# Nanobody design against a transcriptional regulator

Target, a transcriptional regulator or one domain of it: MGRNHEKLHNNLEEHRKASGYTQQDLSLAADVSRKSINAIENGIYIPSTVLALKIAKTLNCTVEELFELPNLKKH

Starting nanobody, numbered sequentially rather than by an antibody scheme: EVQLVESGGGLVQPGGSLRLSCAASGRTFSLAAMAWFRQAPGQEREFVAGIFLKTGVTLYADSVRGRFTNSRDNSKNTLYLQMNSLRAEDTAVYYCAAPNKDSDGSITDPNGMAYWGQGTLVTVSS

The two are predicted to dock like this:
Amino acid sequence: MGRNHEKLHNNLEEHRKASGYTQQDLSLAADVSRKSINAIENGIYIPSTVLALKIAKTLNCTVEELFELPNLKKH
Amino acid sequence: EVQLVESGGGLVQPGGSLRLSCAASGRTFSLAAMAWFRQAPGQEREFVAGIFLKTGVTLYADSVRGRFTNSRDNSKNTLYLQMNSLRAEDTAVYYCAAPNKDSDGSITDPNGMAYWGQGTLVTVSS
Repeated sequence: MGRNHEKLHNNLEEHRKASGYTQQDLSLAADVSRKSINAIENGIYIPSTVLALKIAKTLNCTVEELFELPNLKKH
Repeated sequence: EVQLVESGGGLVQPGGSLRLSCAASGRTFSLAAMAWFRQAPGQEREFVAGIFLKTGVTLYADSVRGRFTNSRDNSKNTLYLQMNSLRAEDTAVYYCAAPNKDSDGSITDPNGMAYWGQGTLVTVSS
């Protein structure tokens, strides 16, 4: 839970809804627990690299579209 | 308004195959997902398979995984269910369904579906 957890920009909910998934549906499609999806969307949990890749693949988008570092990406 | 019409049901021997079709018409551009459910006599409707239309990702009930395959033909607005290695317990009326775009229920939940076809009977019997 470090400083990066609290500052990570999170577009997961927007992308999930735009693709027509509920949290339960994304859980089933990506083989990821619904608790993890909910925790990620609420900014409580920073996903592992593998988990982020699984979610991005299921939503047919890139990890960078789902998760951004605040202020740092403009350096 | 969306209308769904199933076809392709019939009588088949155990181990056989059938392909069901679901033709969608009306405001189909508003659909985000489509699913197949089935209902045996005296049973509740149960999820069989579903597809998310934007991503092409499919889900299957455990009882049919590896035997049934969802696919679709975008040029015909048609969802297909290829059923292989059929068993007696697959005997049911098969329904095509789609949720309302505002539904927050899972694609696997029949109570979350806004549109239903009339059903097509599949009988697996020796």

Every structure and outcome here is a computed prediction, and none is a laboratory measurement.

## Candidate 1

Suppose Phe52Val/Asp104Glu is introduced into the starting binder. What happens to binding?

Result: Predicted binding decreases sharply, and the starting design remains the incumbent. Phe52, in CDR2, rests against the target's Tyr21 and Asp25, while Asp104, in CDR3, only grazes target Thr22. The candidate has no reliable modelled placement. Valine may be too small to replace the ring, though either change could be responsible.

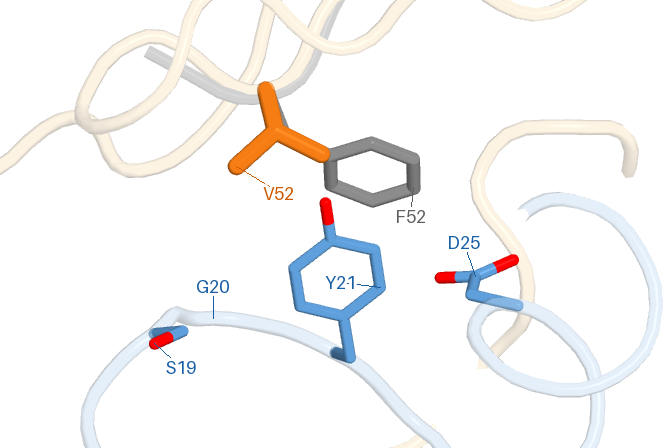
Phe52Val, laid onto the earlier design's pose near target Tyr21 and Asp25, with the old side chain gray, the new one orange and target residues blue. In every panel, a dashed line is a polar contact in that particular model; the text counts only contacts that most of the models share.

## Candidate 2

What does Ala32Asn do to binding?

Result: It leaves predicted binding about unchanged, so the incumbent stays. In CDR1, alanine just reaches the target's Gly20, and the larger asparagine settles against it. The closer fit brings no evident benefit.

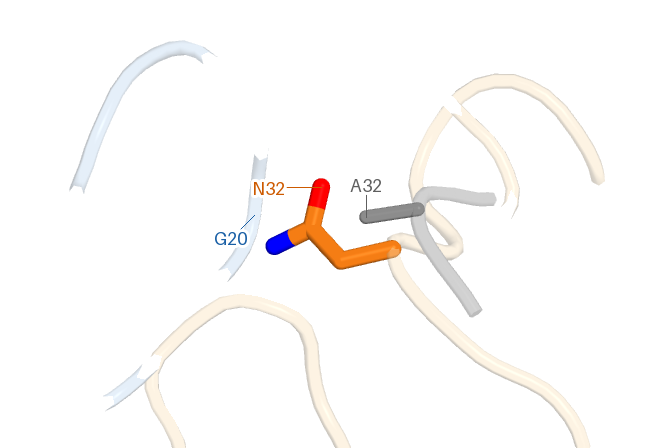
Ala32Asn beside target Gly20.

## Candidate 3

What happens to binding in the Phe52Ile/Ser103Val/Ile107His variant?

Result: It likely goes down, and the changes are dropped. In the incumbent, Phe52 and CDR3's Ile107 both lie against target Asp25, which also forms a hydrogen bond with the backbone of Ile107. Ser103 only brushes target Thr22. The candidate's position is uncertain, perhaps because two neighbors of Asp25 change shape at once.

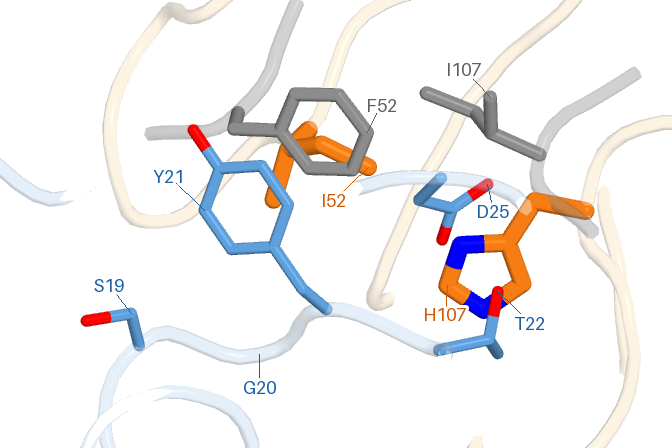
Phe52Ile and Ile107His near target Tyr21, Thr22 and Asp25.

## Candidate 4

Does Gly105Ile raise, lower or preserve binding?

Result: It raises predicted binding greatly, and this candidate becomes the incumbent. The contacts do not explain the gain: glycine grazes the target's Thr22 and Asp25, and isoleucine grazes only Thr22. One possibility is that replacing flexible glycine with a branched residue steadies CDR3, helping its neighbors Ser106 and Ile107 meet the target.

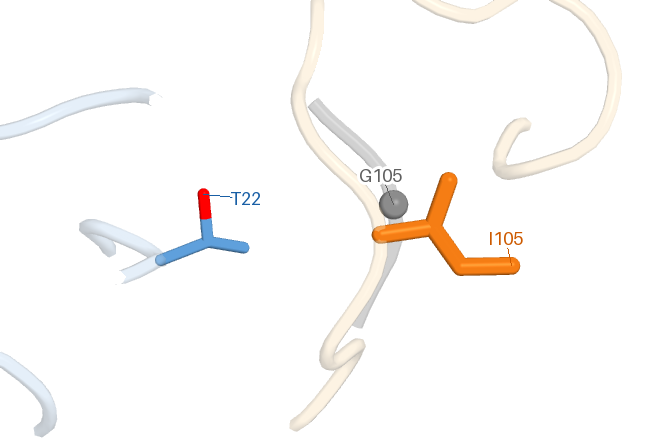
Gly105Ile beside target Thr22.

## Candidate 5

If Pro99Arg/Ile107Val is introduced, what happens to binding?

Result: Predicted binding increases, and both changes are carried forward. Pro99, in CDR3, has no lasting contact, whereas arginine forms a salt bridge with target Asp25 and a hydrogen bond to the backbone of target Gly20. Val107 keeps isoleucine's backbone hydrogen bond and packing with Asp25. The binder's Ala32 gains packing against Gly20 as Phe52 loses it.

A long, positively charged side chain suits an acidic residue with backbone oxygens nearby. Arginine is therefore the plausible source of the gain, although it is not tested alone.

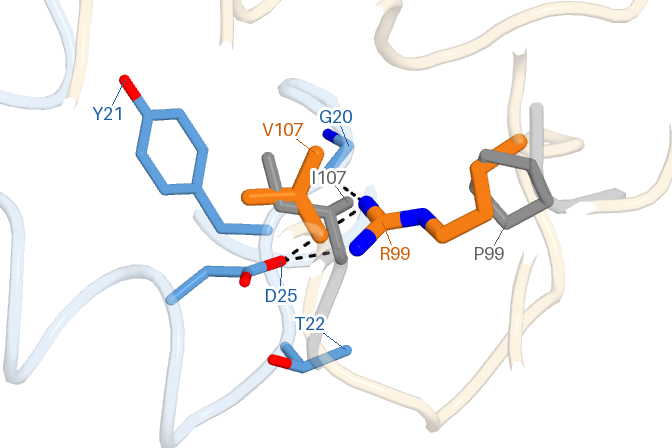
Pro99Arg and Ile107Val near target Gly20 and Asp25.

## Candidate 6

How does Val57Ile affect binding?

Result: It impairs predicted binding and is not kept. Both side chains sit in CDR2 at the fringe of the target's Tyr21, Ala29 and Thr58. The extra carbon adds no firm contact, and the contacts leave the decline unexplained.

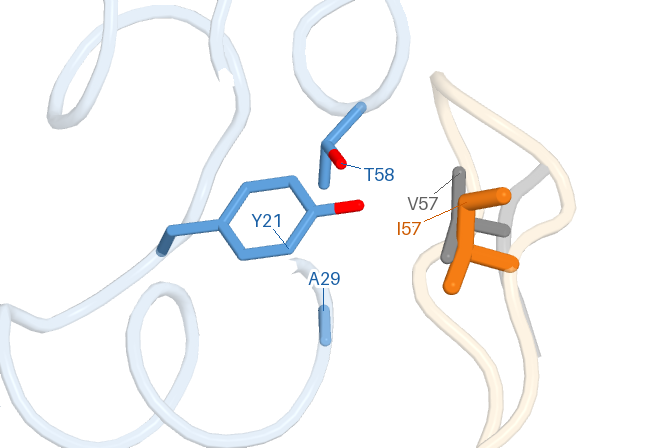
Val57Ile near target Tyr21, Ala29 and Thr58.

## Candidate 7

What happens to binding in the Asn111Gly variant?

Result: It likely stays about where it is, and the incumbent keeps Asn111. Neither residue at this CDR3 position touches the target consistently, which may be why removing the side chain matters so little.

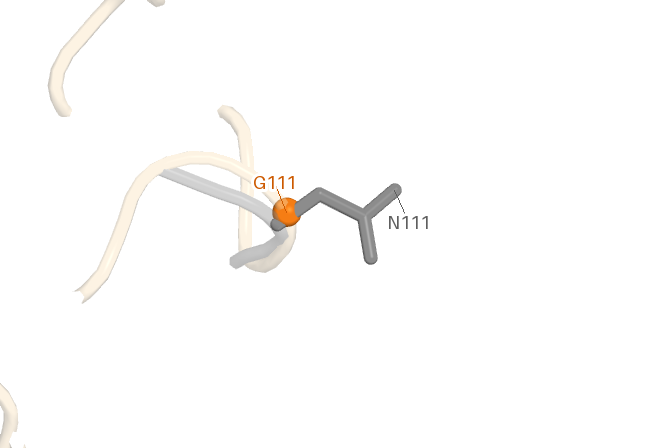
Asn111Gly, with no target residue close enough to be drawn.

## Candidate 8

Is binding raised, lowered or preserved by Phe52Val/Ser106Thr?

Result: It is predicted to be much lower, so the incumbent stands. Ser106 nestles against target Gln24 and hydrogen-bonds to target Asp25. Threonine keeps a hydroxyl but adds a methyl that could crowd the site, while valine again removes the ring beside target Tyr21. No dependable binding arrangement emerges, and the two effects cannot be separated.

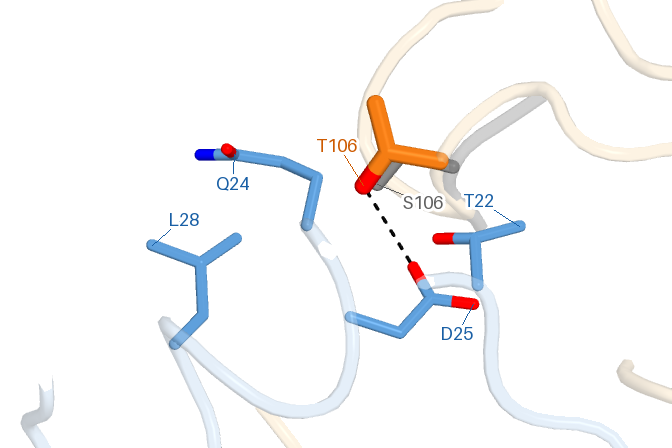
Ser106Thr near target Gln24 and Asp25.

## Candidate 9

Suppose Leu31Thr/Ala32Asn/Thr108Val is introduced. What happens to binding?

Result: Predicted binding increases, and all three changes enter the incumbent. Position 31, in CDR1, has no stable target contact before or after. Position 32 lies against target Gly20 as either residue. In CDR3, Thr108 only skims target Leu28, but valine packs against it.

Exchanging a hydroxyl for a methyl suits a leucine neighbor, and Ala32Asn alone made little difference earlier. This suggests that Val108 contributes, without isolating it.

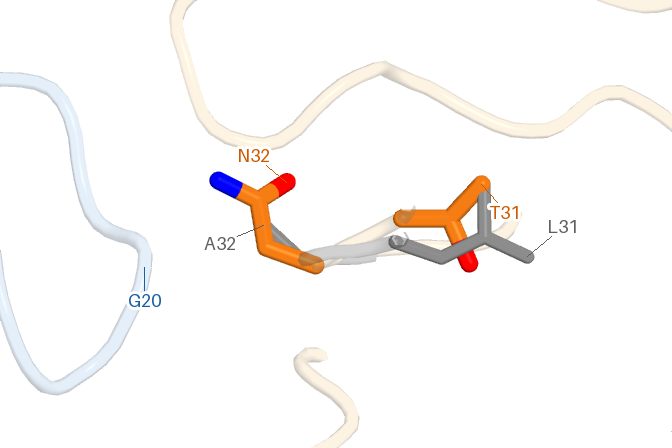
Ala32Asn and Leu31Thr, with target Gly20.

## Candidate 10

What does Thr55Ala/Val57Met/Val107Asn do to binding?

Result: It severely impairs predicted binding and is discarded. Thr55, in CDR2, hydrogen-bonds to target Tyr21 and packs against both Tyr21 and target Leu59. Alanine, lacking the hydroxyl and the reach, keeps only the Tyr21 packing. Met57 still brushes target Tyr21 and Ala29 but no longer Thr58. Asn107 retains the backbone hydrogen bond to target Asp25 while losing valine's packing. These losses probably add up.

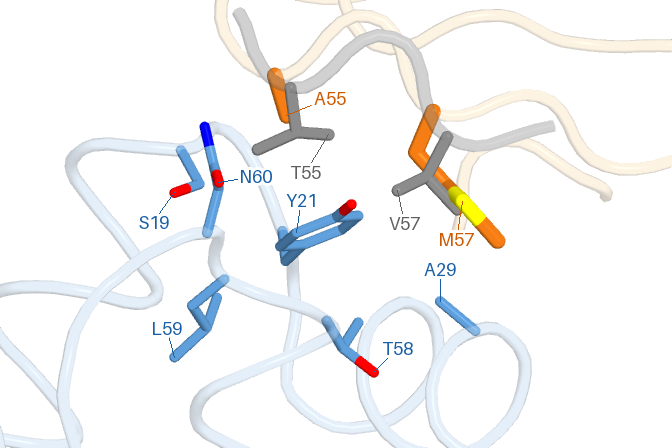
Thr55Ala and Val57Met near target Tyr21, Ala29, Thr58 and Leu59.

## Candidate 11

What happens to binding in the Ile105Gly/Val107Thr variant?

Result: It likely falls steeply, and the incumbent is retained. Gly105 regains a glancing contact with target Asp25 alongside Thr22. Thr107 keeps its backbone bond to Asp25 and trades packing for a second hydrogen bond. The binder's Thr55 also gains packing and a backbone hydrogen bond with target Asn60.

More hydrogen bonds thus need not mean a better design. Restoring glycine undoes the change in candidate 4 and is a likely cause, though threonine may share the blame.

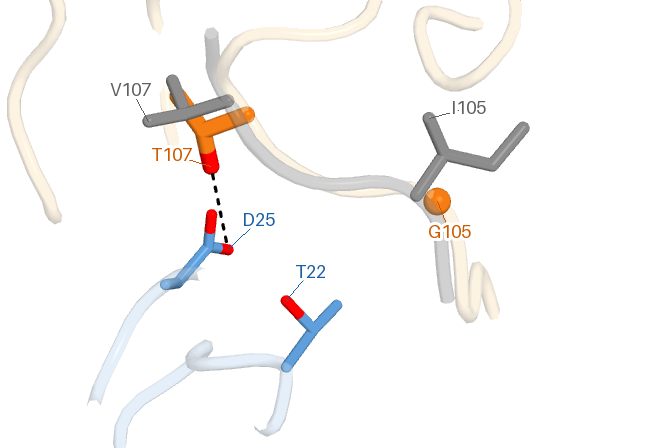
Val107Thr and Ile105Gly near target Thr22 and Asp25.

## Candidate 12

Does Phe52Trp/Val107Tyr raise, lower or preserve binding?

Result: It lowers predicted binding greatly, and neither change is kept. Phe52 and Val107 both fit against target Asp25, with Phe52 also meeting target Tyr21. With bulkier aromatic residues at both positions, the binder cannot be placed with confidence. Crowding is a reasonable guess.

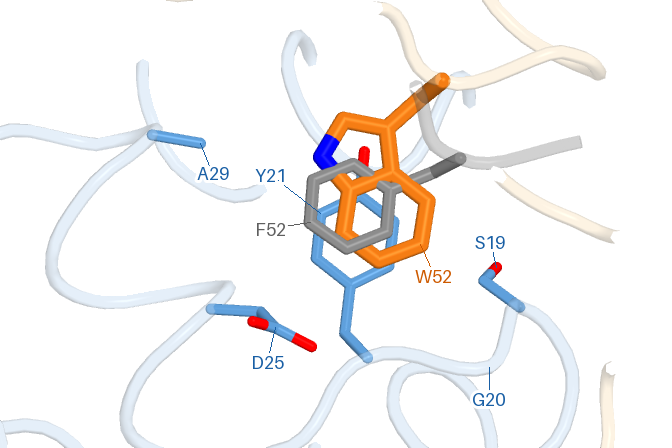
Phe52Trp near target Tyr21 and Asp25.

## Candidate 13

If Ser103Gly is introduced, what happens to binding?

Result: Predicted binding stays about level, and the incumbent keeps serine. Both residues make only marginal contact with target Thr22, so the hydroxyl seems dispensable. Glycine appears to be tolerated here, in contrast to position 105 in the same loop.

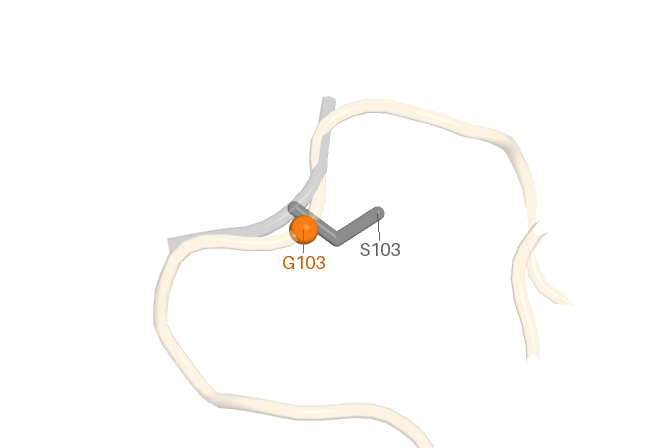
Ser103Gly, with no target residue close enough to be drawn.

## Candidate 14

How does Phe52Asn/Arg99His affect binding?

Result: It strongly impairs predicted binding, leaving the incumbent in place. Asparagine is small and polar, and lacks the broad face that Phe52 presents to target Tyr21 and Asp25. Histidine is shorter than arginine and mostly uncharged, so it would struggle to reproduce the bonds to target Asp25 and Gly20. These remain inferences, since the candidate has no trustworthy modelled position.

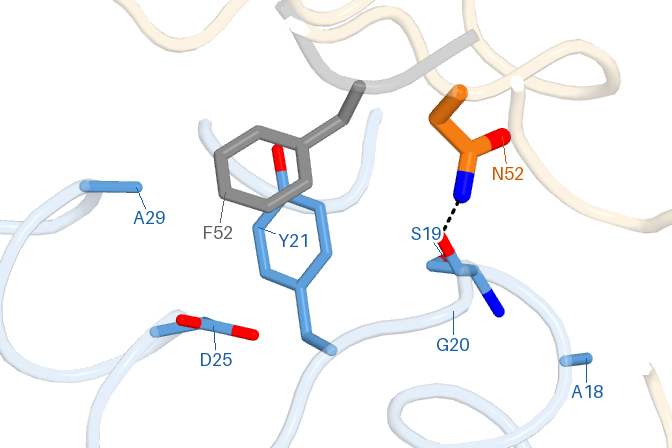
Phe52Asn near target Gly20, Tyr21 and Asp25.

## Candidate 15

What happens to binding in the Phe52Tyr/Thr55Arg variant?

Result: It likely drops a long way, and the pair is set aside. Phe52 and Thr55 both engage target Tyr21. Tyrosine adds only a hydroxyl to the ring, but arginine puts a long, charged chain where compact threonine hydrogen-bonds to Tyr21 and meets target Leu59. The complex is not convincingly modelled, and whether tyrosine alone would be tolerated remains open.

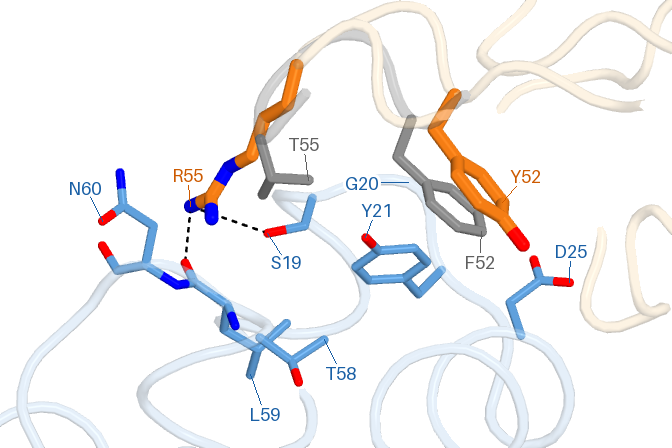
Thr55Arg and Phe52Tyr near target Tyr21, Asp25 and Leu59.

## Candidate 16

Is binding raised, lowered or preserved by Asn32Val/Phe52Leu/Ser106Asp?

Result: It is predicted to be far lower, and the incumbent holds. The changes affect Asn32 against target Gly20, Phe52 against target Tyr21 and Asp25, and Ser106 against target Gln24 and Asp25. No clear binding geometry results. Aspartate at 106 would replace a hydrogen-bond donor with a negative charge next to Asp25, so repulsion may compound the loss of the ring.

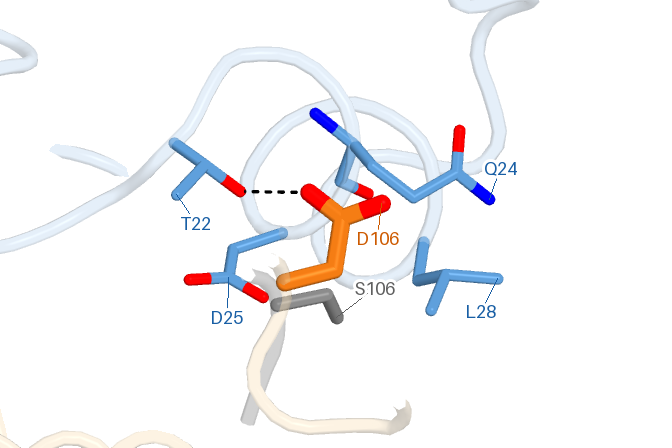
Ser106Asp near target Gln24 and Asp25.

## Candidate 17

Suppose Ile105Thr is introduced. What happens to binding?

Result: Predicted binding holds roughly steady, and Ile105 stays. Like isoleucine, threonine only grazes target Thr22. It is smaller and more polar but also branches at the beta carbon. This fits the idea that position 105 helps by restraining the loop, with little need for hydrophobic contact.

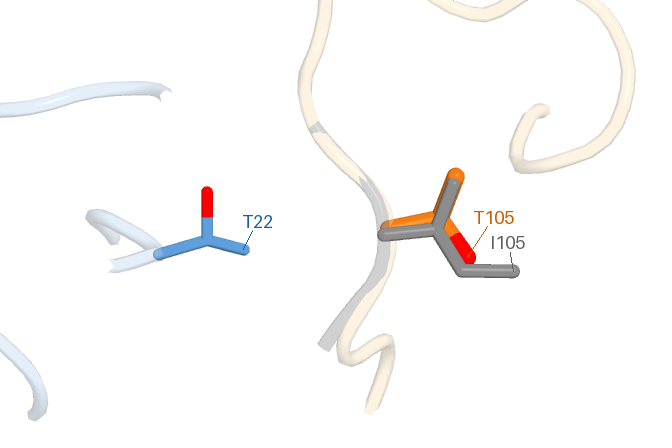
Ile105Thr beside target Thr22.

## The best design

Candidate 9 is the best overall, with a confidently modelled interface and far better predicted binding than the start. It carries Leu31Thr/Ala32Asn/Pro99Arg/Gly105Ile/Ile107Val/Thr108Val.

Final sequence: EVQLVESGGGLVQPGGSLRLSCAASGRTFSTNAMAWFRQAPGQEREFVAGIFLKTGVTLYADSVRGRFTNSRDNSKNTLYLQMNSLRAEDTAVYYCAARNKDSDISVVDPNGMAYWGQGTLVTVSS

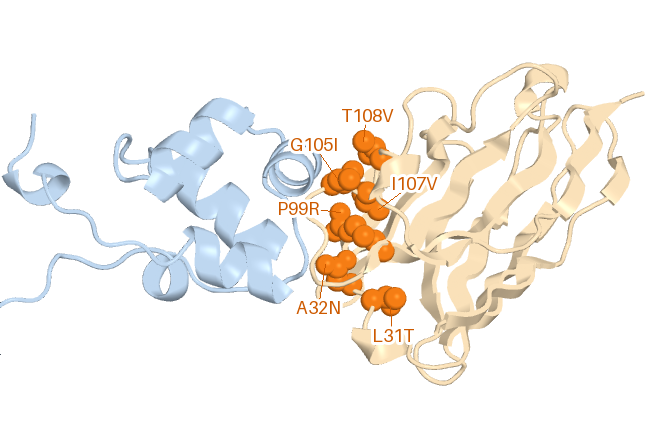
The whole final complex, with the target pale blue, the binder pale orange and side chains that differ from the start as orange spheres.

## What this target wants from a binder

The predictions favor a binder that surrounds the target's helical Asp25. Arg99 supplies a positive charge and also bonds to the backbone of target Gly20. Ser106 offers a small hydrogen-bond donor, and position 107 provides a backbone hydrogen bond along with a compact nonpolar side chain, valine or isoleucine.

Around the target's loop residue Tyr21, they favor phenylalanine at binder position 52 and the small, hydroxyl-bearing Thr55. Every candidate that replaces Phe52 fares worse, although each also carries other changes. Nonpolar side chains suit the helical patch nearby, where the binder's Leu59 covers target Leu28 and Ala29, and Val108 meets Leu28. At the edge, binder Asn32 rests on target Gly20, and Lys54 on target Ser19.

The clearest single gain comes at binder position 105, where beta-branched isoleucine or threonine is favored despite minimal contact. Positions 103 and 111 appear permissive, as each accepts glycine.

The predictions argue against glycine at 105 and isoleucine at 57. On the weaker evidence of combined changes, they also argue against replacing Phe52, Thr55 or Arg99, putting extra bulk or negative charge at 106, and placing a polar or bulky residue at 107.